A tyrosine sits among lysines and arginines on one helix of the target, nucleoside 2-deoxyribosyltransferase, facing a 65-residue helical minibinder. All structures and effects described here are computed predictions, not measurements.

Target sequence: MSNNKKTIVICSSANFYKHALEVSEQLKEMGYKTLVPITIKKMKRSGNFNASDYRIWFKNPDAFKRKTYLMRNHFNKIAKSDAVLVVNDEKRGIKGYIGANVLMEMGLALHLGKLIYIFNGVPADSPIYEEVRAMQSKIINGDLSKIKL

Starting binder: NPSSDRQYRRAYRIVVAAGDDPDRLRFAIAAVREMRRNTDNPVFRELLSMIIADLEDALKEALAQ

Predicted starting complex, target first:
């Protein structure tokens, strides 16, 4: 039996995983399959969405192997998806925050020919504005109905 | 540590090989549970638990198709 539901993978700073989970649930209600960062599952089970509690590799350098696994795992999810949705909330006064990990994931999505949607606008003075503009991403300004797959 | 690196790569290969097939997902869950039983490294055990949860969600989704 063939399933032609479209799959959206969420890319987000861990600081935004509570919101990313809410967005994933909304996308499922709209009829999409979703893939989320694996750490969200642990946050949901524990009720603890404090991202710093999950960045154990800063205290234990051997734990960077776990970070490598998390990066590869999410690259695989992007490869299996039809589109990426970047959840880019404000972080420490920076609107539309996109960190290094998410930017790498967007670069992979571009290379693989995936559609890239961005939840919030990225300010023109962002140091990554040129890169984000070149990736042909579509800003949805919080309106999930703008996703067209 | 080469032994540790091999175990992380093995876990990743198990997940990739499972894809979306229910029978392969069941096998992957069992294999990762065995890996968890066989390590006393708490960081790796925690990762394996997260992988199992992710595979279980994937299995639930695959069976709902």
């Amino acid at each position: 039996m063939s399933n032609n539901k479209k799959t959206i993978v969420i890319c987000s700073s861990a600081n935004f995983y509570k919101h990313a989970l809410e967005v994933s649930e909304q996308l499922k209600e709209m009829g999409y399959k979703t893939l989320v960062p694996i750490t969200i599952k642990k946050m949901k089970r524990s009720g603890n969405f404090n991202a710093s509690d999950y960045r154990i590799w800063f205290k234990n350098p051997d734990a960077f192997k776990r970070k490598t696994y998390l990066m590869r795992n999410h690259f695989n999810k992007i490869a299996k998806s039809d589109a990426v949705l970047v959840v880019n909330d404000e972080k420490r006064g920076i609107k539309g925050y996109i960190g290094a990990n998410v930017l790498m994931e967007m670069g992979l999505a571009l290379h693989l020919g995936k559609l890239i949607y961005i939840f919030n606008g990225v300010p023109a003075d962002s140091p990554i504005y040129e890169e984000v503009r070149a990736m042909q991403s579509k800003i949805i300004n919080g309106d999930l109905s703008k996703i067209k797959l | 540590n080469p032994s540790s690196d091999r175990q992380y790569r093995r876990a990743y290969r198990i997940v990739v090989a499972a894809g979306d097939d229910p029978d392969r997902l069941r096998f992957a869950i069992a294999a990762v549970r065995e890996m968890r039983r066989n390590t006393d490294n708490p960081v790796f055990r925690e990762l394996l638990s997260m992988i199992i949860a992710d595979l279980e969600d994937a299995l639930k989704e695959a069976l709902a198709q």

That tyrosine is the target's Y69. At the start, the binder's first helix lies along target K65, R66, Y69, R72 and N76, while its third helix meets I38, K41, K42, I56, R66, Y69 and K77. Each trial mutates the template, the best binder so far, and is compared with it.

## Trial 1

Q: Is the binder predicted to bind better or worse after R9H, V15Y, L47V and Q65E?

A: Far worse, with no reliable pose. In the template, L47 rests on target Y69 and Q65 on target N3, while R9 and V15 only graze the target. Valine may be too short at 47, or tyrosine too bulky at 15, but the causes cannot be separated.

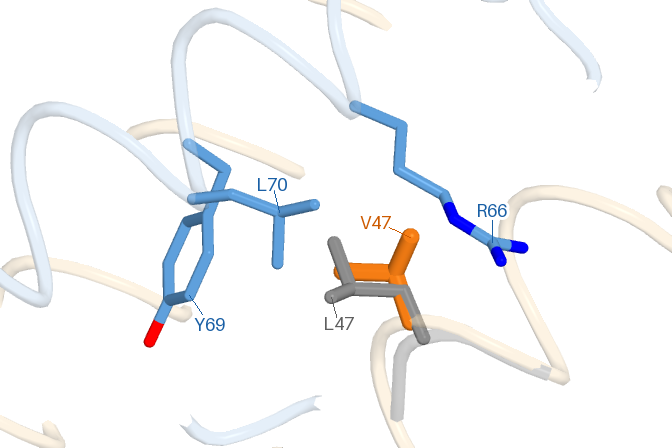
L47V, overlaid on the template's pose near target R66, Y69 and L70, with the old side chain gray, the new one orange and target residues blue. Only one of the repeated predictions is pictured each time, with dashes for its possible hydrogen bonds; the text goes by what most predictions agree on, which may be fewer bonds.

## Trial 2

Q: Imagine the template with P2E, Y8F, A31L and M50E. How would its predicted affinity compare?

A: It is lower. Binder positions 2 and 31 make no lasting contact, and F8 lies against target K65 and R66 as the tyrosine did. In the third helix, E50 keeps methionine's packing on target I38 and K42 and adds salt bridges to K42 and R66. However, binder E46 loses its R66 bridge and K42 packing, and binder I51 leaves I38. The new charge pairs may come at the neighbors' expense.

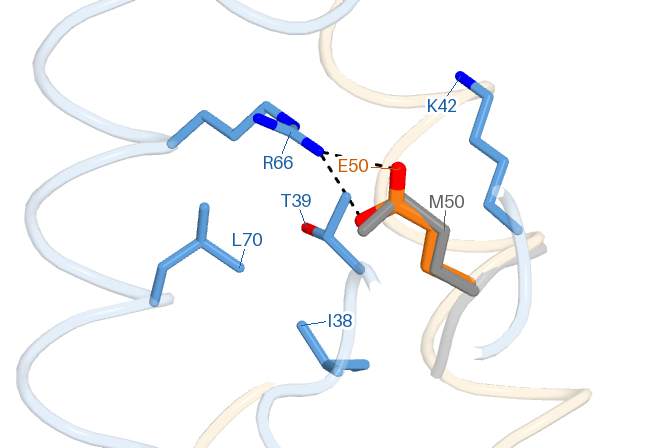
M50E beside target I38, K42 and R66.

## Trial 3

Q: Before I order A30G with V43L, are they predicted to hurt binding?

A: No, they should help, and both enter the template. Position 30, in the second helix, has no steady target contact either way. At 43, valine touches target I56 and R66, whereas leucine meets I56, N60 and A63, plausibly reaching further into this partly nonpolar patch. The binder's first helix also adjusts: N1 gains a backbone hydrogen bond to target K65 and Y8 meets Y69, while S4 leaves K65.

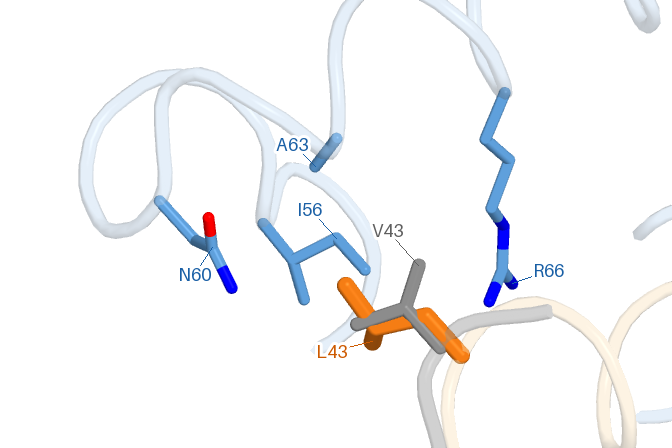
V43L among target I56, N60, A63 and R66.

## Trial 4

Q: Can you tell me whether Y12H, M50D and A53H damage the modelled interface?

A: They likely benefit binding, and all are carried forward. Binder D50 retains packing on target I38 and K42 and forms salt bridges with K42, R45 and R66. A compact acid seems well suited to this basic cluster, although binder E46 gives up its R66 bridge. H53 leans on target R45, where alanine touched K41. H12 keeps target Y69 and R72 but releases N76, which binder V16 picks up. The credit belongs to the set.

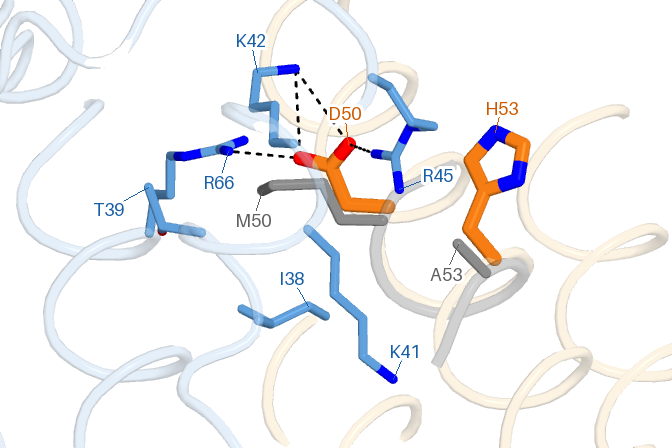
M50D and A53H near target I38, K41, K42, R45 and R66.

## Trial 5

Q: How would predicted binding shift with F27I, L43I, E46D and E61D?

A: It would probably strengthen, so this becomes the template. Binder L43, by now touching only target A63, gives way to an isoleucine that contacts I56, A63 and R66. D46 loses glutamate's packing on target K42 but pairs with both K42 and R66. Neither I27 nor D61 steadily contacts the target, so the fit at 43 and 46 is the likelier explanation.

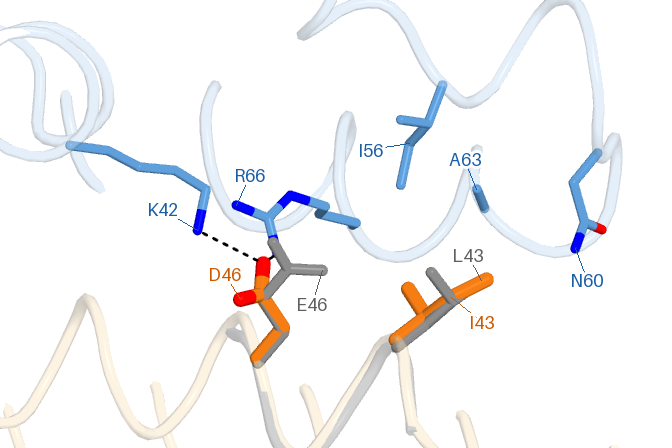
L43I and E46D with target K42, I56, A63 and R66.

## Trial 6

Q: Is binding expected to be better or worse after N1D, V16A, L47G and D50G?

A: Much worse. G47 loses leucine's packing on target R66 and Y69, and G50 loses the bridges to K42, R45 and R66. D1 and A16 only brush the target, and binder I43 slips off I56 and A63. A new hydrogen bond from binder H12 to target N76 does not compensate. The glycines may also loosen the third helix.

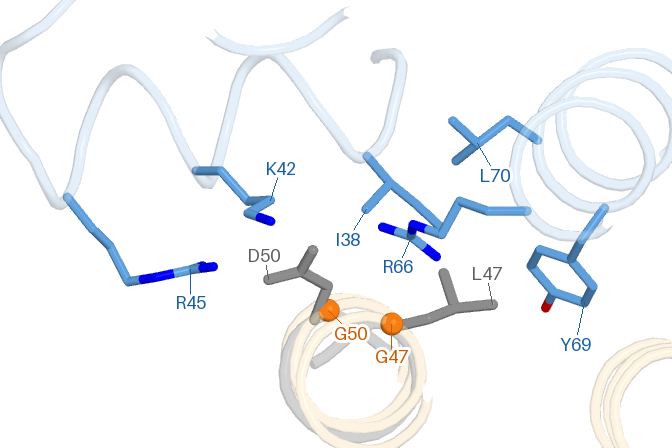
D50G and L47G opposite target K42, R45, R66 and Y69.

## Trial 7

Q: Suppose a variant differs from the template only by D5L, V16N, D50E and I51Y. How does its computed affinity compare?

A: It is far lower, and the pose is uncertain. D5L removes the acid paired with target K65, and V16N changes the side chain resting on N76. D50E keeps the charge but lengthens it, while I51Y puts a large ring where isoleucine meets target Y69. Crowding is possible but unconfirmed.

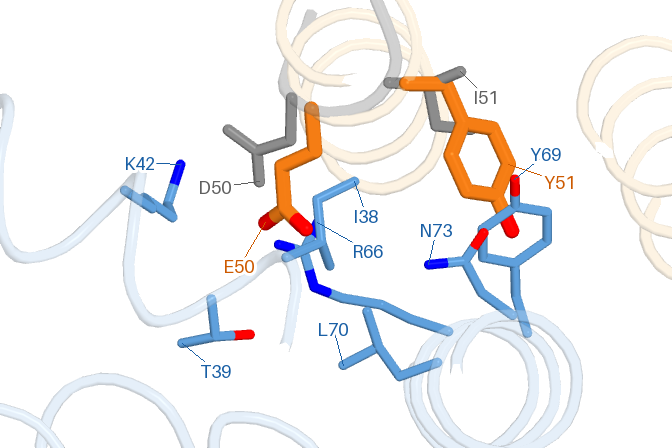
D50E and I51Y, overlaid on the template's pose near target I38, K42, R66 and Y69.

## Trial 8

Q: Before D46E and H53A go on the order sheet, does the prediction say they hurt?

A: Yes, predicted binding suffers. Both restore starting residues. E46 packs and pairs with target K42 but lacks aspartate's bridge to R66, and A53 scarcely reaches target R45, which histidine lay against. This supports keeping D46 and H53 without showing which matters more.

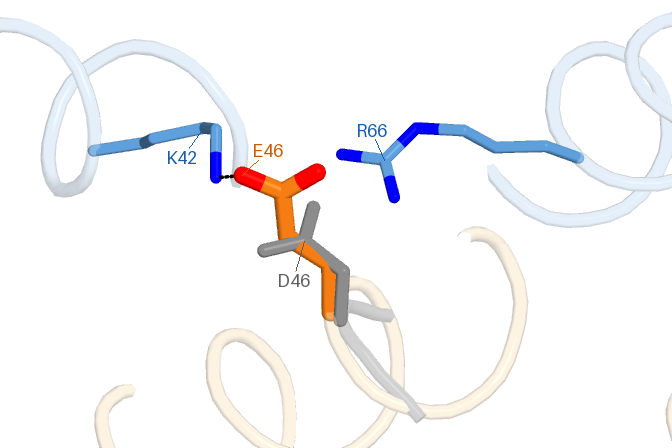
D46E beside target K42 and R66.

## Trial 9

Q: Would L47E, D50K and D54N damage the predicted interface?

A: Yes, binding likely suffers badly, and no dependable pose emerges. L47E puts a charge where leucine covers target Y69. D50K brings a positive charge to target K42, R45 and R66, and D54N neutralizes the partner of target K41 and K77. Repulsion and lost salt bridges are reasonable suspects.

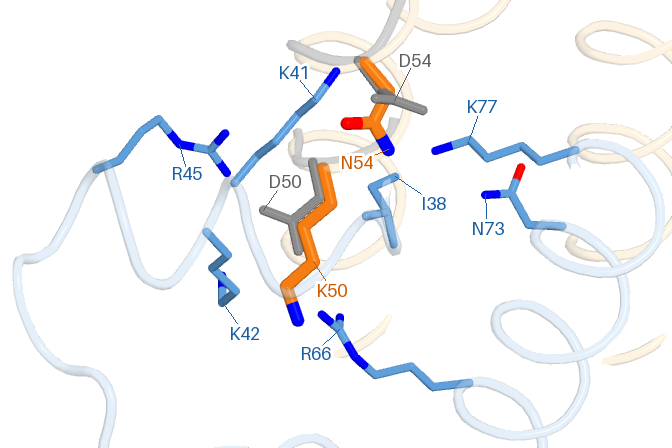
D54N and D50K, overlaid on the template's pose among target K41, K42, R45, R66 and K77.

## Trial 10

Q: How would modelled binding shift if the binder took on A11E and D20N?

A: It would likely weaken sharply. In the loop after the first helix, D20 pairs with target K80, whereas neutral N20 only grazes K33 and K80. E11 finds no stable partner where alanine brushed target Y69. Binder Y8 trades R66 for Y69, H12 leaves Y69, and D50 loses its K42 packing. The loop's bridge may help anchor the binder, though E11 could also cause the disturbance.

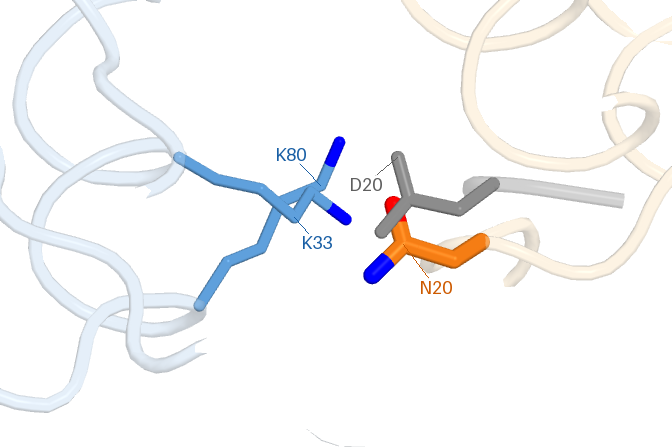
D20N near target K33 and K80.

## Trial 11

Q: Is predicted binding better or worse after Y8F, L47I, D50L and H53D?

A: Far worse. L50 still touches target I38 but cannot form aspartate's salt bridges, and a new bridge from D53 to target R45 does not make up the loss. F8 exchanges target R66 for Y69, while I47 exchanges R66 for L70. Leaving R66 with less support may contribute.

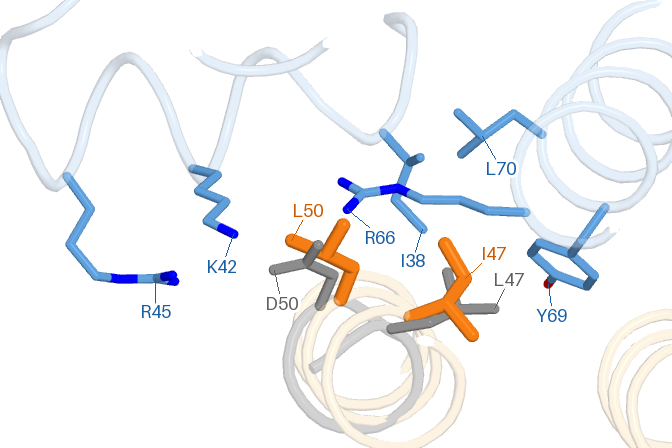
D50L and L47I facing target I38, R66, Y69 and L70.

## Trial 12

Q: Imagine the template with R9H, D46R, D50S and H53W. Where would its predicted affinity stand?

A: Much lower, with no trustworthy placement. R9H could ease a like-charge encounter with target R72. But D46R and D50S remove both acids serving target K42 and R66 and add a positive charge there, which probably outweighs any relief. H53W also adds bulk beside target R45.

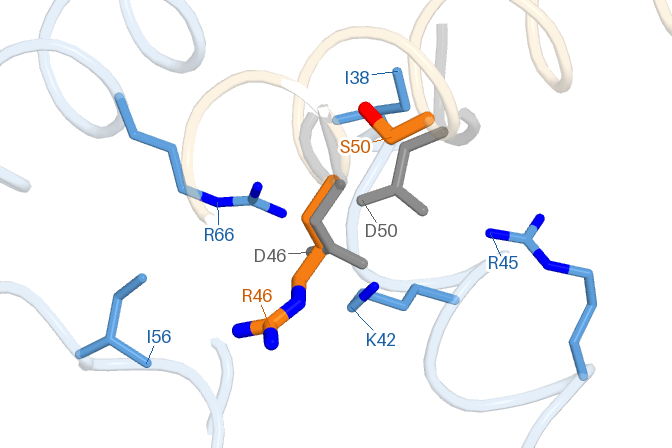
D50S and D46R, overlaid on the template's pose near target K42, R45 and R66.

## Trial 13

Q: Before I order D20M, I43T, L47P and D50S, are they expected to hurt binding?

A: Yes, severely, and the modelled pose is unreliable. M20 and S50 cannot supply the charges that pair with target K80 and the K42, R45 and R66 cluster. T43 is smaller and more polar than the isoleucine against target I56 and A63. P47 replaces the leucine on target Y69 and may kink the third helix.

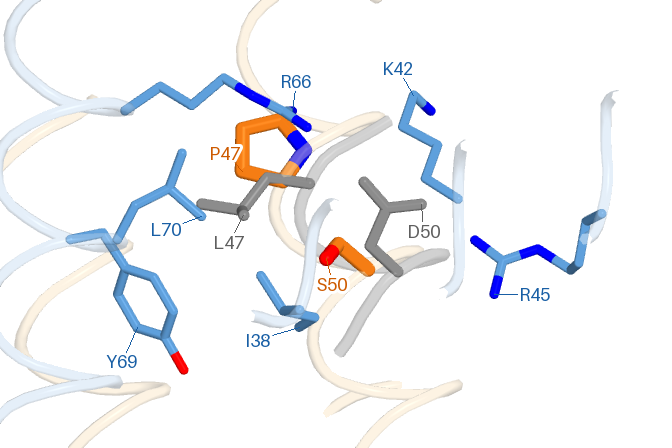
D50S and L47P, overlaid on the template's pose by target K42, R45, R66 and Y69.

## Trial 14

Q: Can you tell whether A11W, I43Y, D50Q and D54Q damage the interface?

A: Predicted binding suffers greatly, leaving no clear pose. The glutamines keep polarity but drop the charges that engage target K41, K42, R45, R66 and K77. W11 and Y43 introduce large rings near target Y69 and I56, respectively. Lost attraction, crowding or both could be responsible.

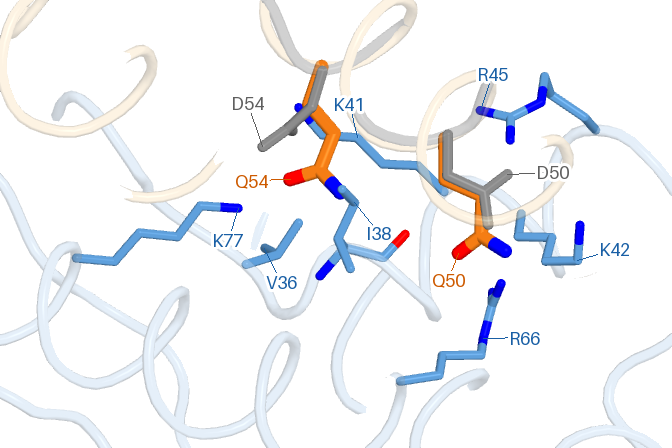
D54Q and D50Q, overlaid on the template's pose among target K41, K42, R45, R66 and K77.

## Trial 15

Q: How would computed binding shift with S4N and D46L?

A: It would likely weaken a great deal, and the binder is no longer placed with confidence. S4N enlarges a small polar residue against target K65. D46L removes the carboxylate joining target K42 and R66. That looks the more disruptive mutation, though neither is tested alone.

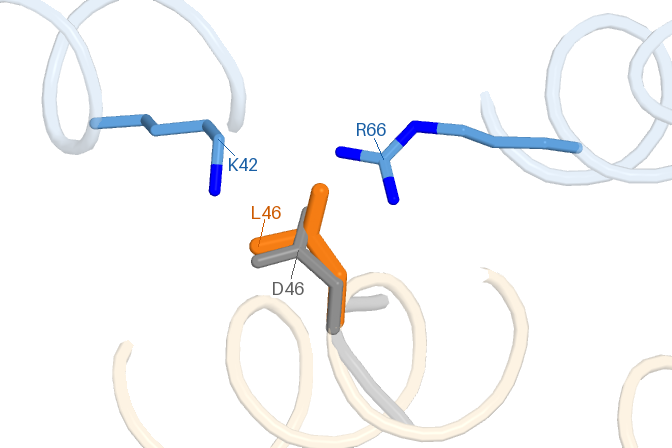
D46L, overlaid on the template's pose beside target K42 and R66.

## Trial 16

Q: Would I43V, L47Y and D50Y make predicted binding better or worse?

A: Much worse. Y50 packs against target I38, T39, K42 and R66 and hydrogen-bonds to R66, but forms no salt bridges. Y47 keeps target Y69 and trades R66 for L70, and V43 loses I56. Binder I51 also leaves Y69, and V16 leaves N76. Broader packing at 50 seems a poor substitute for charge.

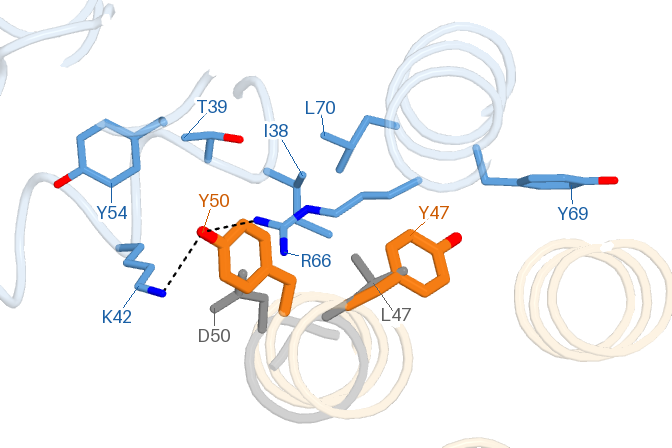
D50Y and L47Y against target I38, T39, K42, R66, Y69 and L70.

## Trial 17

Q: Picture the template with N1D, L47D, I51T and D57R. How would its modelled affinity compare?

A: It is far lower, and the pose is in doubt. D47 and T51 replace the hydrophobic side chains on target Y69 with polar ones. D57R turns the salt bridge with target K41 into likely repulsion. N1D alters the residue whose backbone bonds to target K65, with unclear effect.

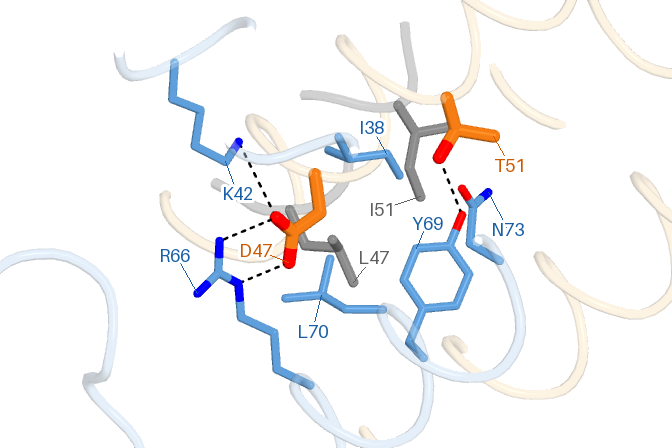
L47D and I51T near target R66, Y69 and L70.

## What the target wants

The best design is the template from trial 5, carrying Y12H, F27I, A30G, V43I, E46D, M50D, A53H and E61D. It has a confidently modelled interface and is predicted to bind far better than the start.

Final binder: NPSSDRQYRRAHRIVVAAGDDPDRLRIAIGAVREMRRNTDNPIFRDLLSDIIHDLEDALKDALAQ

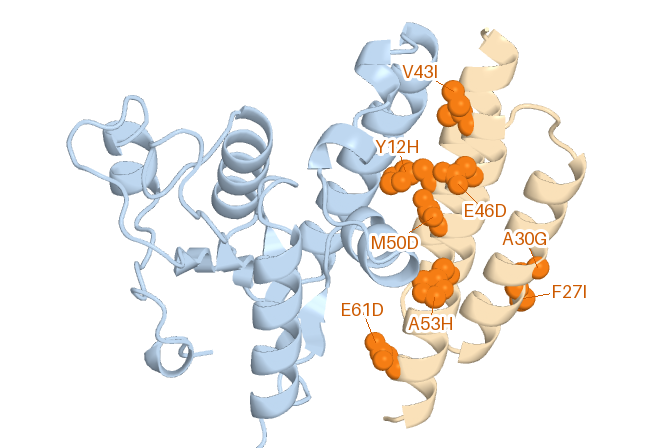
The final complex, with the target pale blue, the binder pale orange and side chains that differ from the start shown as orange spheres.

The predictions favor a row of acids along the binder's third helix: D46 and D50 for the target's K42, R45 and R66 cluster, D54 for K41 and K77, and D57 for K41. Aspartate appears preferable to glutamate at 46 and 50. Binder D5 and D20 add outlying bridges to target K65 and K80.

Beside the acids, the predictions favor medium-sized aliphatic side chains: binder I43 against target I56 and A63, and L47 and I51 against Y69. Binder H53 rests on target R45, while Y8, H12 and V16 line the target helix from K65 to N76.

They disfavor neutralizing or reversing the acids, placing large rings at 43, 47, 50 or 51, and putting polar residues, glycine or proline at 47. Because every trial combines mutations, these preferences are inferred from groups rather than established for single positions.